# Shaping an antibody against the FAD assembly factor SdhE

A tryptophan on a helix of SdhE offers a binder a broad aromatic face, in a site that mixes hydrophobic and charged side chains. The target is this FAD assembly factor from Alphaproteobacteria, and the binder is an antibody Fv. All structures and effects on binding described here are computed, not measured.

Target sequence: MLNNLETRRKRLKFRAWRRGFREADLILGPFVDLHAQDFDAVQLDELEALLEFPDQDLYEWIVEKTVEPPEASGEILQQIRAFRDQVYMNLGEDHGG

Starting design: VH: EVQLVQSGAEVKKPGSSVKVSCKASGGSLSSLIVNWVRQAPGQGLEWMGGILAIYGTANYAQKFQGRVTITADESTSTAYMELSSLRSEDTAVYFCARLNFSGGGITMIWGQGTMVTVSS VL: QSVLTQPPSASGTPGLRVTISCSGSSSISSSLPINWYQHLPGTAPKLLIHSNNKRASGVPDRFSGSKSGTSASLAISGLQSEDEADYYCAAYLILQLRSVFGGGTKLTVL

A model of the two together, with the target as the first chain:
């Protein structure tokens, strides 16, 4: 009955915030914090696999600068891109302080 | 449950500096975004700046650029805000807050506030 | 130069309903989630509503939020004297590491 879902979620949250550069962290960190608690084991498998790719490649797929390979394609990457749209909505506007 | 505990109240003279600390304790925090917000008497909430703790990179409100420095020490889960060249209008309560993404939405966890009084 | 605009004051009668508006400038996307805080000066703000319309834990259901386009609203039904406070709408600009607050609305209960 007991499984490691809580341990997996904690590890994913830690890793998502520490991708090695600011823009990836600010998309992946909040995304995983917001959604991973609601992911089932299959969705966690997919997210874990995504976070194993090199950070630069994963970021370029998230912002669609390059096309992801088939093994990175799927529902979780599409959800990350939907969240990216929220994050990036604020970049082209006047940000007076 | 995560709590942010700030350093105690300070009384400062004009022209000096103040450094306020903000330590996170309890619970598990994944968010690394810390904001500093102040409220002067009779005024609204005013964002001063934010930091992404892992990189030490900060963004400051234009009003405070050049006078404010925000830093973080992830190993102690502590953020700092230093405001220099203090004036009487800097008298305010200074809050730290962490952006929180748990619980299905984007929220803040607030420190208790630190009163800084600037008087001659 | 606030990007979230609130009326500076509002008033309501005990037992009745009051609403407080928050409108974004053209600089704020209609997709930005709006939060609402109840605030007594000198203390930490208390979260009432997050994600436009979701009540925070422990907040009575007489508090509700809504959003249409760049305009958001906080409603308080069954108004009570202890609801007398300042109310702030807020949004978060994640890439800018920035919280954005409205100017605040002082609610008086008459």
């Amino acid at each position: 009955m007991l499984n490691n879902l809580e341990t997996r979620r904690k590890r994913l949250k830690f890793r998502a915030w520490r991708r090695g550069f600011r823009e990836a962290d600010l998309i992946l960190g909040p995304f995983v914090d917001l959604h991973a608690q609601d992911f089932d084991a299959v969705q966690l498998d997919e997210l874990e696999a995504l976070l194993e790719f090199p950070d630069q490649d994963l970021y370029e797929w998230i912002v669609e600068k390059t096309v992801e390979p088939p093994e990175a394609s799927g529902e979780i990457l599409q959800q990350i891109r939907a969240f990216r749209d929220q994050v990036y909505m604020n970049l082209g506007e006047d940000h007076g302080g | 449950e995560v709590q942010l505990v700030q350093s105690g109240a300070e009384v400062k003279k004009p022209g000096s500096s103040v450094k306020v600390s903000c330590k996170a304790s309890g619970g598990s925090l994944s968010s690394l975004i810390v904001n500093w917000v102040r409220q002067a008497p009779g005024q609204g909430l005013e964002w001063m700046g934010g930091i992404l703790a892992i990189y030490g990179t900060a963004n400051y409100a234009q009003k405070f650029q050049g006078r404010v420095t925000i830093t973080a020490d992830e190993s102690t889960s502590t953020a700092y805000m230093e405001l220099s060249s203090l004036r009487s209008e800097d008298t305010a309560v200074y809050f730290c807050a962490r952006l929180n993404f748990s619980g299905g939405g984007i929220t803040m966890i607030w420190g208790q506030g630190t009163m800084v009084t600037v008087s001659s | 130069q606030s990007v979230l605009t609130q009326p500076p004051s509002a008033s309501g009668t005990p037992g009745l309903r009051v609403t407080i508006s928050c409108s974004g400038s053209s600089s704020i996307s209609s997709s930005l989630p709006i939060n609402w805080y109840q605030h007594l000066p000198g203390t930490a703000p208390k979260l009432l509503i997050h994600s436009n319309n979701k009540r925070a834990s422990g907040v009575p259901d007489r508090f509700s939020g809504s959003k249409s386009g760049t305009s958001a609203s906080l409603a308080i039904s069954g108004l009570q004297s202890e609801d007398e406070a300042d109310y702030y709408c807020a949004a978060y600009l994640i890439l800018q590491l920035r919280s954005v607050f409205g100017g605040g609305t002082k609610l008086t209960v008459l």

Numbering is sequential along each chain. Binder residues are labelled heavy or light, and all others belong to the target.

At the start, heavy Phe101 in CDR-H3 lies against the target's Trp17, Pro30, Asp33 and Leu34. Heavy Tyr55 in CDR-H2 hydrogen-bonds to Asp25 and the Phe21 backbone, while light CDR-L3 covers Leu26, Val87 and Tyr88. Each design is made from, and compared with, the best design so far.

## 1. CDR-L1 and CDR-L3

Light S26D/L93K probably impairs binding, according to the prediction. Neither original residue touches the target steadily. Light Lys93 now reaches Asn90, while light Asp26 finds no partner. These contacts do not explain the decline, and both swaps are dropped.

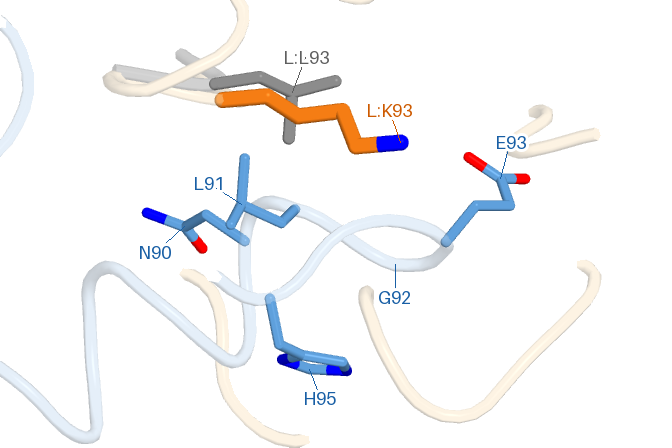
Light L93K near target Asn90 and Leu91, with the old side chain gray, the new one orange and target residues blue. Dashes in these pictures mark polar contacts in a single prediction; a bond that most other predictions lack is treated as absent in the text.

## 2. Two positions in CDR-H3

Heavy S102A/I106V likely makes the modelled binder much looser than the best design so far. Heavy Ser102 only grazes Asp33, and heavy Ile106 brushes Leu34 and Gln86. The variant has no reliable pose, so it is unclear why removing just a hydroxyl and a methyl group costs so much.

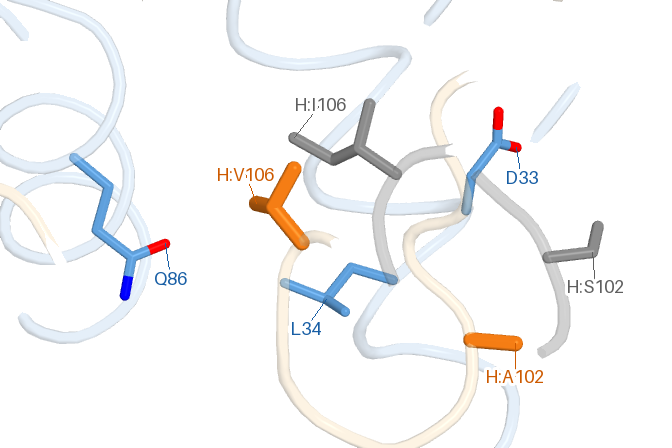
Heavy S102A/I106V with target Asp33, Leu34 and Gln86.

## 3. Two aromatics and two light loops

Heavy Y55N/F101L with light I28L/L95R leaves a weaker predicted binder. Heavy Asn55 loses the tyrosine's hydrogen bonds and packing, and heavy Leu101 no longer reaches Trp17. Light Arg95 gives up Leu26 and Val87 but meets Glu23 and hydrogen-bonds to Tyr88, while light Leu28 gains a backbone hydrogen bond to Asn90. The new polar contacts apparently do not repay what is lost.

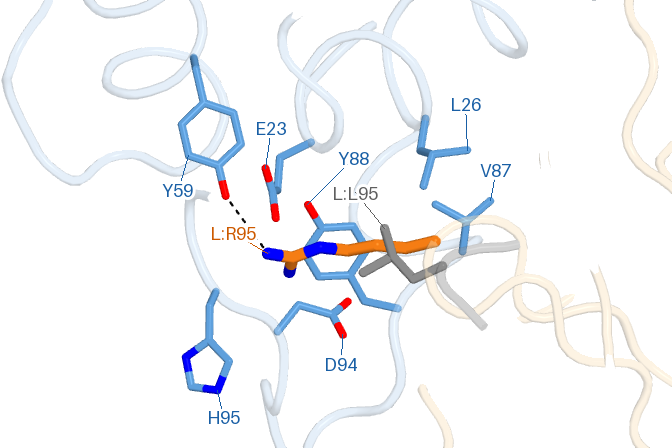
Light L95R among target Glu23, Leu26, Val87 and Tyr88.

## 4. CDR-H1 and CDR-H2

Introduced into this binder, heavy S30N/I54V is predicted to be roughly neutral for binding. Heavy Ser30 has no steady partner, and heavy Ile54 only skims Trp17, Arg18 and Asp25. Both replacements graze Arg18, and the pose shifts, bringing light Ile94 against Pro30. These peripheral positions seem to tolerate modest changes, but the starting design is kept.

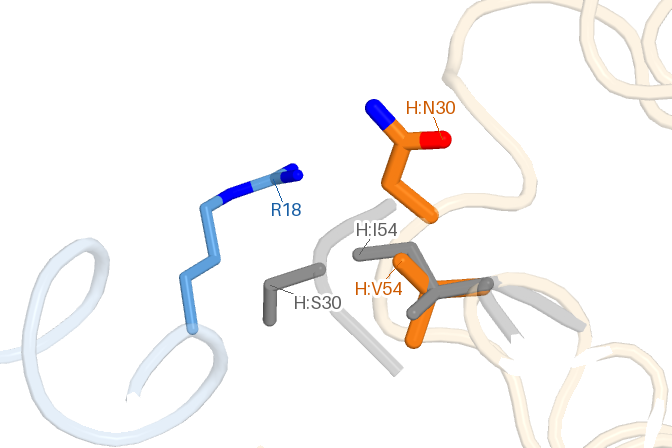
Heavy S30N/I54V near target Arg18, with the old binder overlaid on the new pose.

## 5. Larger side chains in the heavy loops

Heavy S30I/L32Y/Y55W with light Y92H probably impairs binding severely in the model, which cannot place the variant reliably. Of the original residues, only heavy Tyr55 has steady contacts. Tryptophan is bulkier and lacks its hydroxyl, so it may suit the polar surroundings of Asp25 poorly, though the other swaps could also contribute.

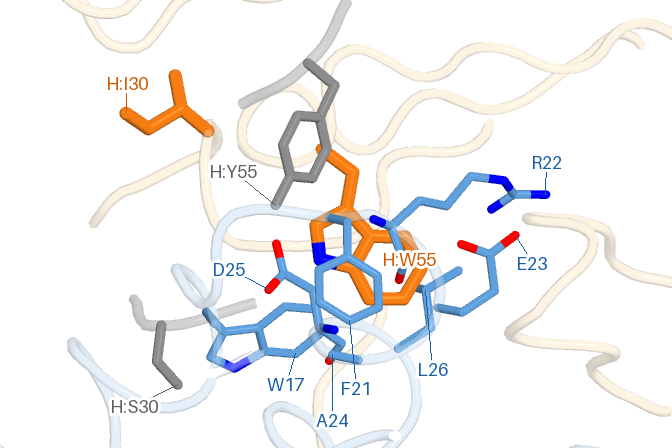
Heavy S30I/Y55W overlaid on the earlier pose, with target Trp17, Phe21, Arg22 and Asp25.

## 6. Glycines and tyrosines

Heavy S30G/L52G/F101Y with light L95Y likely gives a much looser predicted binder, again without a dependable pose. Heavy Leu52 and light Leu95 both rest on Leu26 in the parent. Removing one side chain and enlarging the other could disturb that hydrophobic cover, while heavy Tyr101 brings a hydroxyl into a largely nonpolar patch.

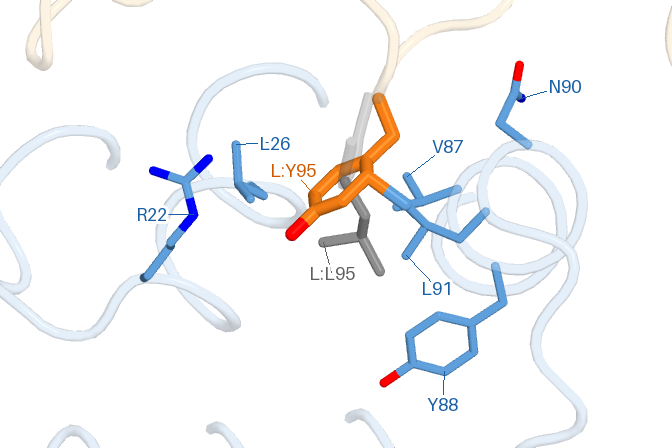
Light L95Y with target Arg22, Leu26, Val87 and Tyr88.

## 7. CDR-H1, CDR-H3 and CDR-L1

Heavy S31T/N100D/M108L with light L32V leaves a stronger predicted binder. Heavy Thr31 keeps the serine's contact with Trp17, heavy positions 100 and 108 still have no steady partner, and light Val32 begins to brush Asp85, Gln86 and Tyr88.

Elsewhere, heavy Thr57 hydrogen-bonds to Arg22, heavy Ile106 meets Phe83, and light Ser27 pairs its backbone with that of Asn90. Packing is lost between heavy Tyr55 and Phe21, and between light Leu95 and Val87. The benefit may be indirect, through how the loops sit. All four swaps are carried forward.

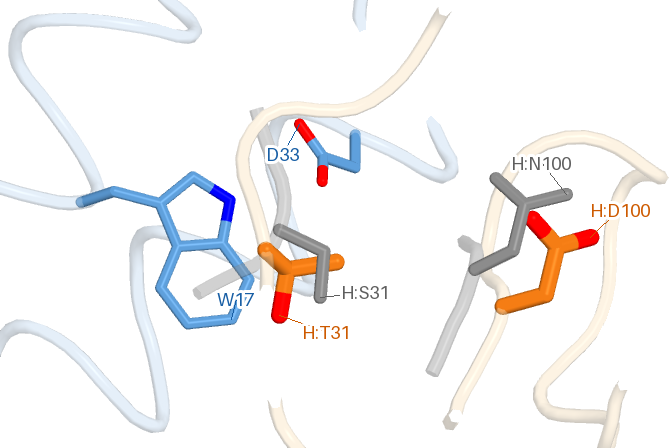
Heavy S31T/N100D with target Trp17 and Asp33.

## 8. Leucines in CDR-H2 and CDR-L3

Introduced into this binder, heavy L52N with light S26R/Y92L/L97R is a major setback for predicted binding. Heavy Asn52 stays on Leu26 but leaves Arg22, and light Arg97 loses Leu26 altogether. Light Arg26 lacks the serine's backbone hydrogen bond to Asn90, and light Leu92 remains marginal. Heavy Phe101 also slips off Trp17. Polar side chains are plausibly poor partners for the hydrocarbon surface of Leu26.

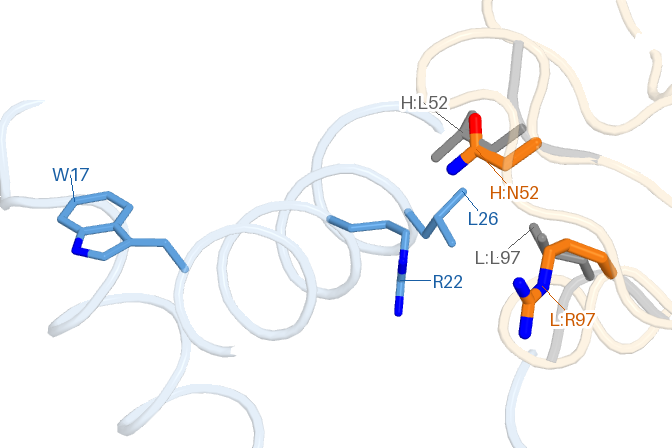
Heavy L52N and light L97R with target Trp17, Arg22 and Leu26.

## 9. Around the target's Arg22

Heavy T57S with light L95E probably impairs computed binding sharply, and the binder adopts a different pose. Heavy Ser57 loses the threonine's hydrogen bond to Arg22. Light Glu95 makes a backbone hydrogen bond to that arginine but abandons Leu26 and Tyr88. A carboxylate may be hard to accommodate where leucine sat among hydrophobic neighbours.

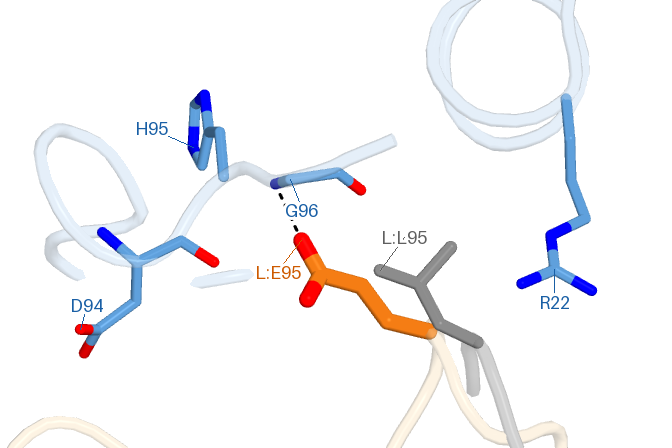
Light L95E near target Arg22, Asp94 and His95, with the old binder overlaid on the new pose.

## 10. CDR-H3 and CDR-L1

Heavy F101Y with light S31G likely makes the modelled binder far looser than the best design so far. Heavy Tyr101 keeps Pro30, Asp33 and Leu34 but loses Trp17, perhaps because the ring moves to accommodate its hydroxyl. Light Gly31 only grazes Asp85, where the serine packed. Either loss could matter.

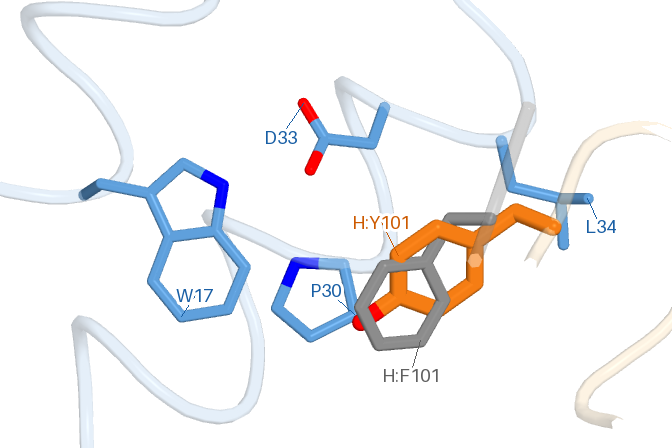
Heavy F101Y with target Trp17, Pro30, Asp33 and Leu34.

## 11. CDR-H3 and two light loops

Heavy F101Y with light S31N/L97D leaves a much weaker predicted binder. The pose shifts, and heavy Tyr101 trades Trp17 and Asp33 for Phe83 and Val87. Light Asn31 leaves Asp85, and light Asp97 leaves Leu26. Heavy Ser30 gains hydrogen bonds to Asp33, but CDR-H2 loses those to Phe21 and Arg22. Once more, tyrosine at heavy 101 coincides with losing the tryptophan.

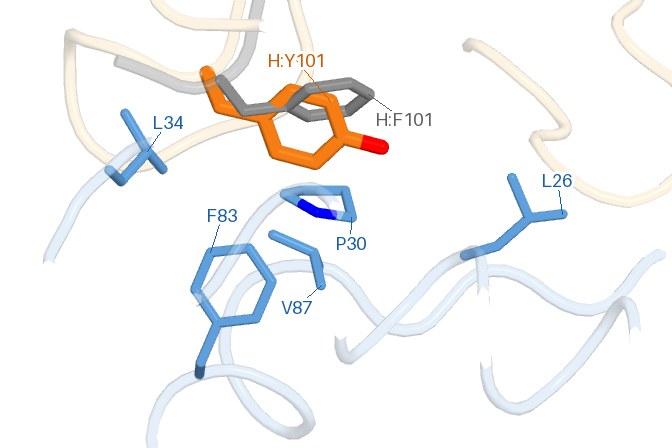
Heavy F101Y near target Pro30, Leu34, Phe83 and Val87, with the old binder overlaid on the new pose.

## 12. Three light-chain positions

Introduced into this binder, light S27A/V32L/I94W is a large setback for predicted binding, and no trustworthy pose emerges. In the parent, light Ile94 nestles among Leu26, Pro30 and Val87 and pairs its backbone with that of Val87. Tryptophan may be too large for this niche. However, the design also alters light Ser27, which bonds to Asn90, and undoes the earlier swap at light 32.

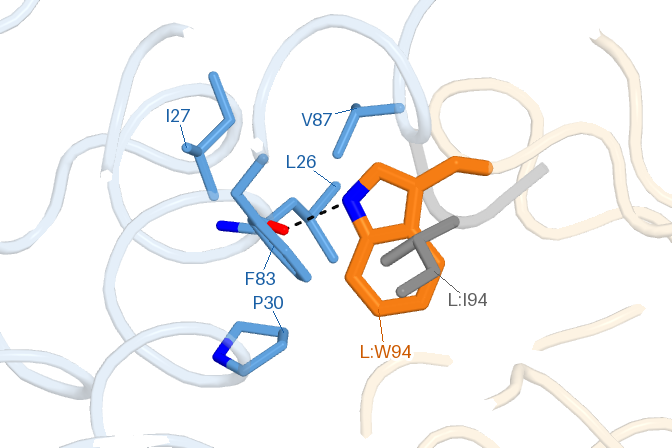
Light I94W among target Leu26, Ile27, Pro30, Phe83 and Val87.

## 13. Two positions in CDR-L1

Light S31R/P33N probably improves binding, according to the prediction. Light Ser31 simply packed against Asp85, whereas the long, positive arginine forms a salt bridge with it and also lies against Met89. Light Asn33 touches Gln86 less than the proline did.

The pose shifts. Heavy Glu74 forms a salt bridge with Arg18 and heavy Ser30 hydrogen-bonds to Trp17 and Asp33, while heavy Thr57 and light Ser27 lose their bonds to Arg22 and Asn90. Charge pairing at Asp85 is a plausible contributor, though it is not tested alone. Both swaps are kept.

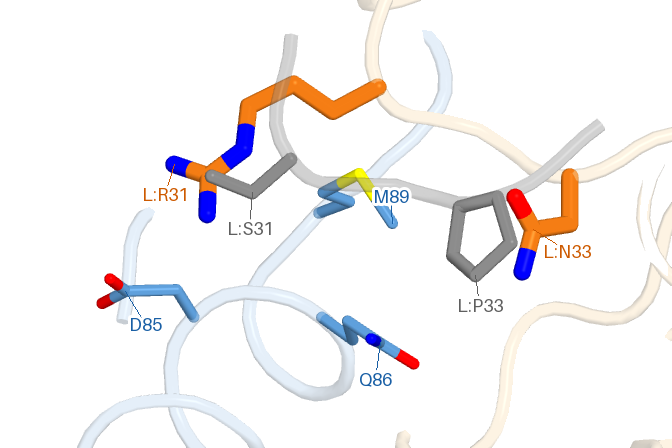
Light S31R/P33N with target Asp85, Gln86 and Met89.

## 14. Three aliphatic swaps

Heavy V34I/I54L with light L93A likely makes the modelled binder tighter than the best design so far. The heavy swaps change little direct contact. Light position 93 moves from Asn90 and Leu91 to Met89, and backbone hydrogen bonds return between light Ser27 and Asn90, and between light Ile94 and Val87. The smaller alanine may let the target's loop settle closer, offsetting the contacts that heavy Ser30 and heavy Ile33 lose around Trp17. All three swaps are carried forward.

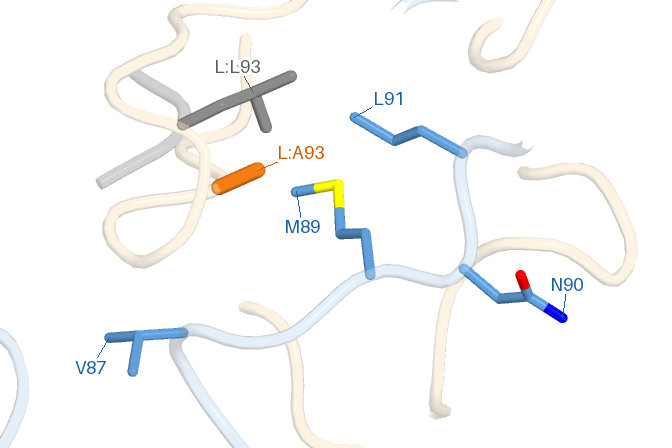
Light L93A with target Val87, Met89, Asn90 and Leu91.

## 15. CDR-H3 and the light-chain surface

Heavy F101Y with light S27T/Y92K/L95G leaves a far weaker predicted binder, with no reliable pose. Glycine removes the side chain with which light Leu95 covered Leu26, Ile27 and Tyr88, and may make the loop more flexible. The design also alters the binder's partners for Trp17 and Asn90, so the cause cannot be isolated.

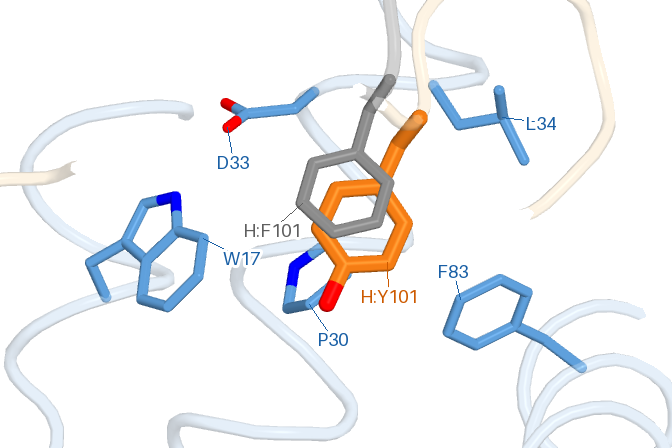
Heavy F101Y overlaid on the earlier pose, with target Trp17, Pro30, Asp33, Leu34 and Phe83.

## 16. CDR-H3 and CDR-L3

Introduced into this binder, heavy G105Y with light L95P is an improvement for predicted binding. Heavy Tyr105 only brushes Leu34, as the glycine did. Light Pro95 rests on Val87 in place of Leu26, Ile27 and Tyr88. Heavy Tyr55 regains Gly20, while light Ile94 loses Leu26 and light Leu97 loses Arg22.

The contacts alone do not explain the gain. Proline restricts the backbone and may hold CDR-L3 in a useful shape, which would also fit the poor result with glycine. Both swaps are kept.

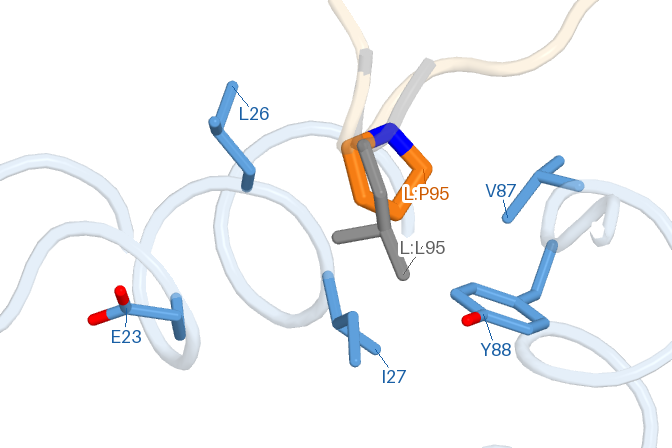
Light L95P among target Leu26, Ile27, Val87 and Tyr88.

## 17. CDR-H2 and both CDR3 loops

Heavy Y55I/N59G/Y105W with light I94V probably impairs binding in the model. Heavy Ile55 still meets Arg22, but lacking a ring and hydroxyl, it loses Gly20 and the hydrogen bonds to Phe21 and Asp25. Heavy Gly59 loses faint contacts, while heavy Trp105 and light Val94 keep those of their predecessors. Heavy Phe101 also leaves Trp17. Removing heavy Tyr55 seems the likeliest cause.

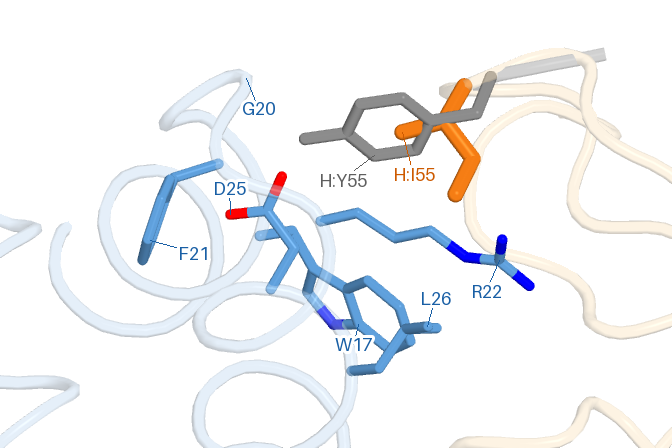
Heavy Y55I with target Gly20, Phe21, Arg22 and Asp25.

## 18. Smaller side chains in the heavy loops

Heavy L54S/Y55G/F101L likely makes the modelled binder looser than the best design so far. Heavy Ser54 and heavy Gly55 have no steady contacts, so the tyrosine's whole network disappears. Heavy Leu101 keeps Pro30 and Leu34 but misses Trp17 and Asp33, suggesting that leucine is too short to span this patch.

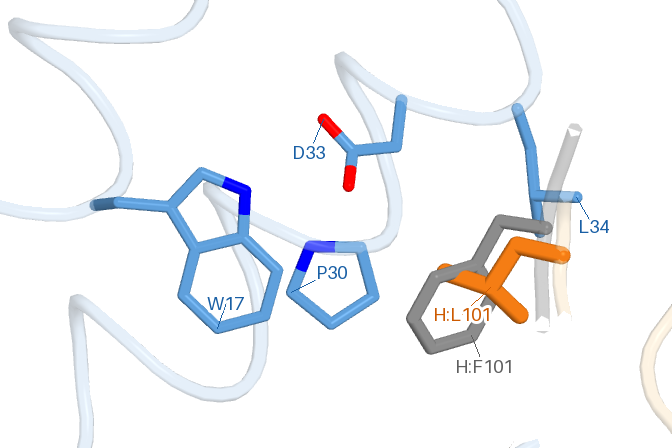
Heavy F101L with target Trp17, Pro30, Asp33 and Leu34.

## What the predictions favor

Design 16 is the best overall, with a confidently modelled interface and much better predicted binding than the start. It carries heavy S31T/V34I/I54L/N100D/G105Y/M108L and light S31R/L32V/P33N/L93A/L95P.

Final design: VH: EVQLVQSGAEVKKPGSSVKVSCKASGGSLSTLIINWVRQAPGQGLEWMGGILALYGTANYAQKFQGRVTITADESTSTAYMELSSLRSEDTAVYFCARLDFSGGYITLIWGQGTMVTVSS VL: QSVLTQPPSASGTPGLRVTISCSGSSSISSRVNINWYQHLPGTAPKLLIHSNNKRASGVPDRFSGSKSGTSASLAISGLQSEDEADYYCAAYAIPQLRSVFGGGTKLTVL

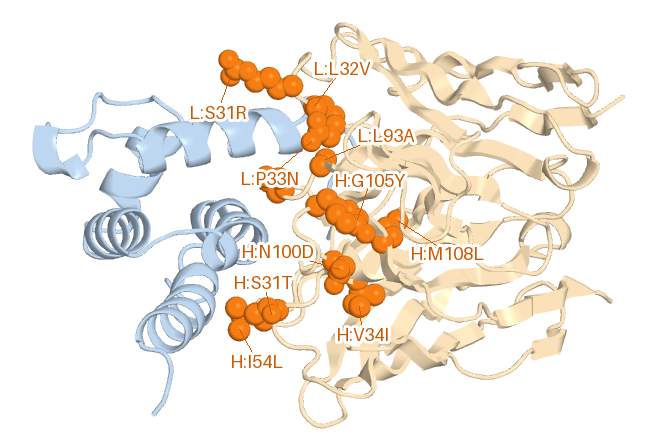
The final complex, with the target pale blue, the binder pale orange and side chains that differ from the start as orange spheres.

Because swaps always come in groups, these preferences are inferences. The predictions favor phenylalanine at heavy 101, spanning the target's Trp17, Pro30 and Leu34, and tyrosine at heavy 55, pairing ring packing with hydrogen bonds to Asp25 and the Phe21 backbone. Every design that replaces either one fares worse.

Leu26 appears to want hydrophobic partners, supplied by heavy Leu52 and light Leu97. Pro30 and Val87 suit a moderate aliphatic residue at light 94, with proline beside it at light 95. Toward the target's C-terminus, the predictions favor arginine at light 31 for Asp85, a small residue at light 93 beside Met89, and backbone pairing with Val87 and Asn90.

They disfavor polar or charged residues against Leu26, tryptophan at light 94, and glycine, tyrosine or a charge at light 95. Most consistently, they disfavor changes that pull heavy 101 away from Trp17, even one as small as an added hydroxyl.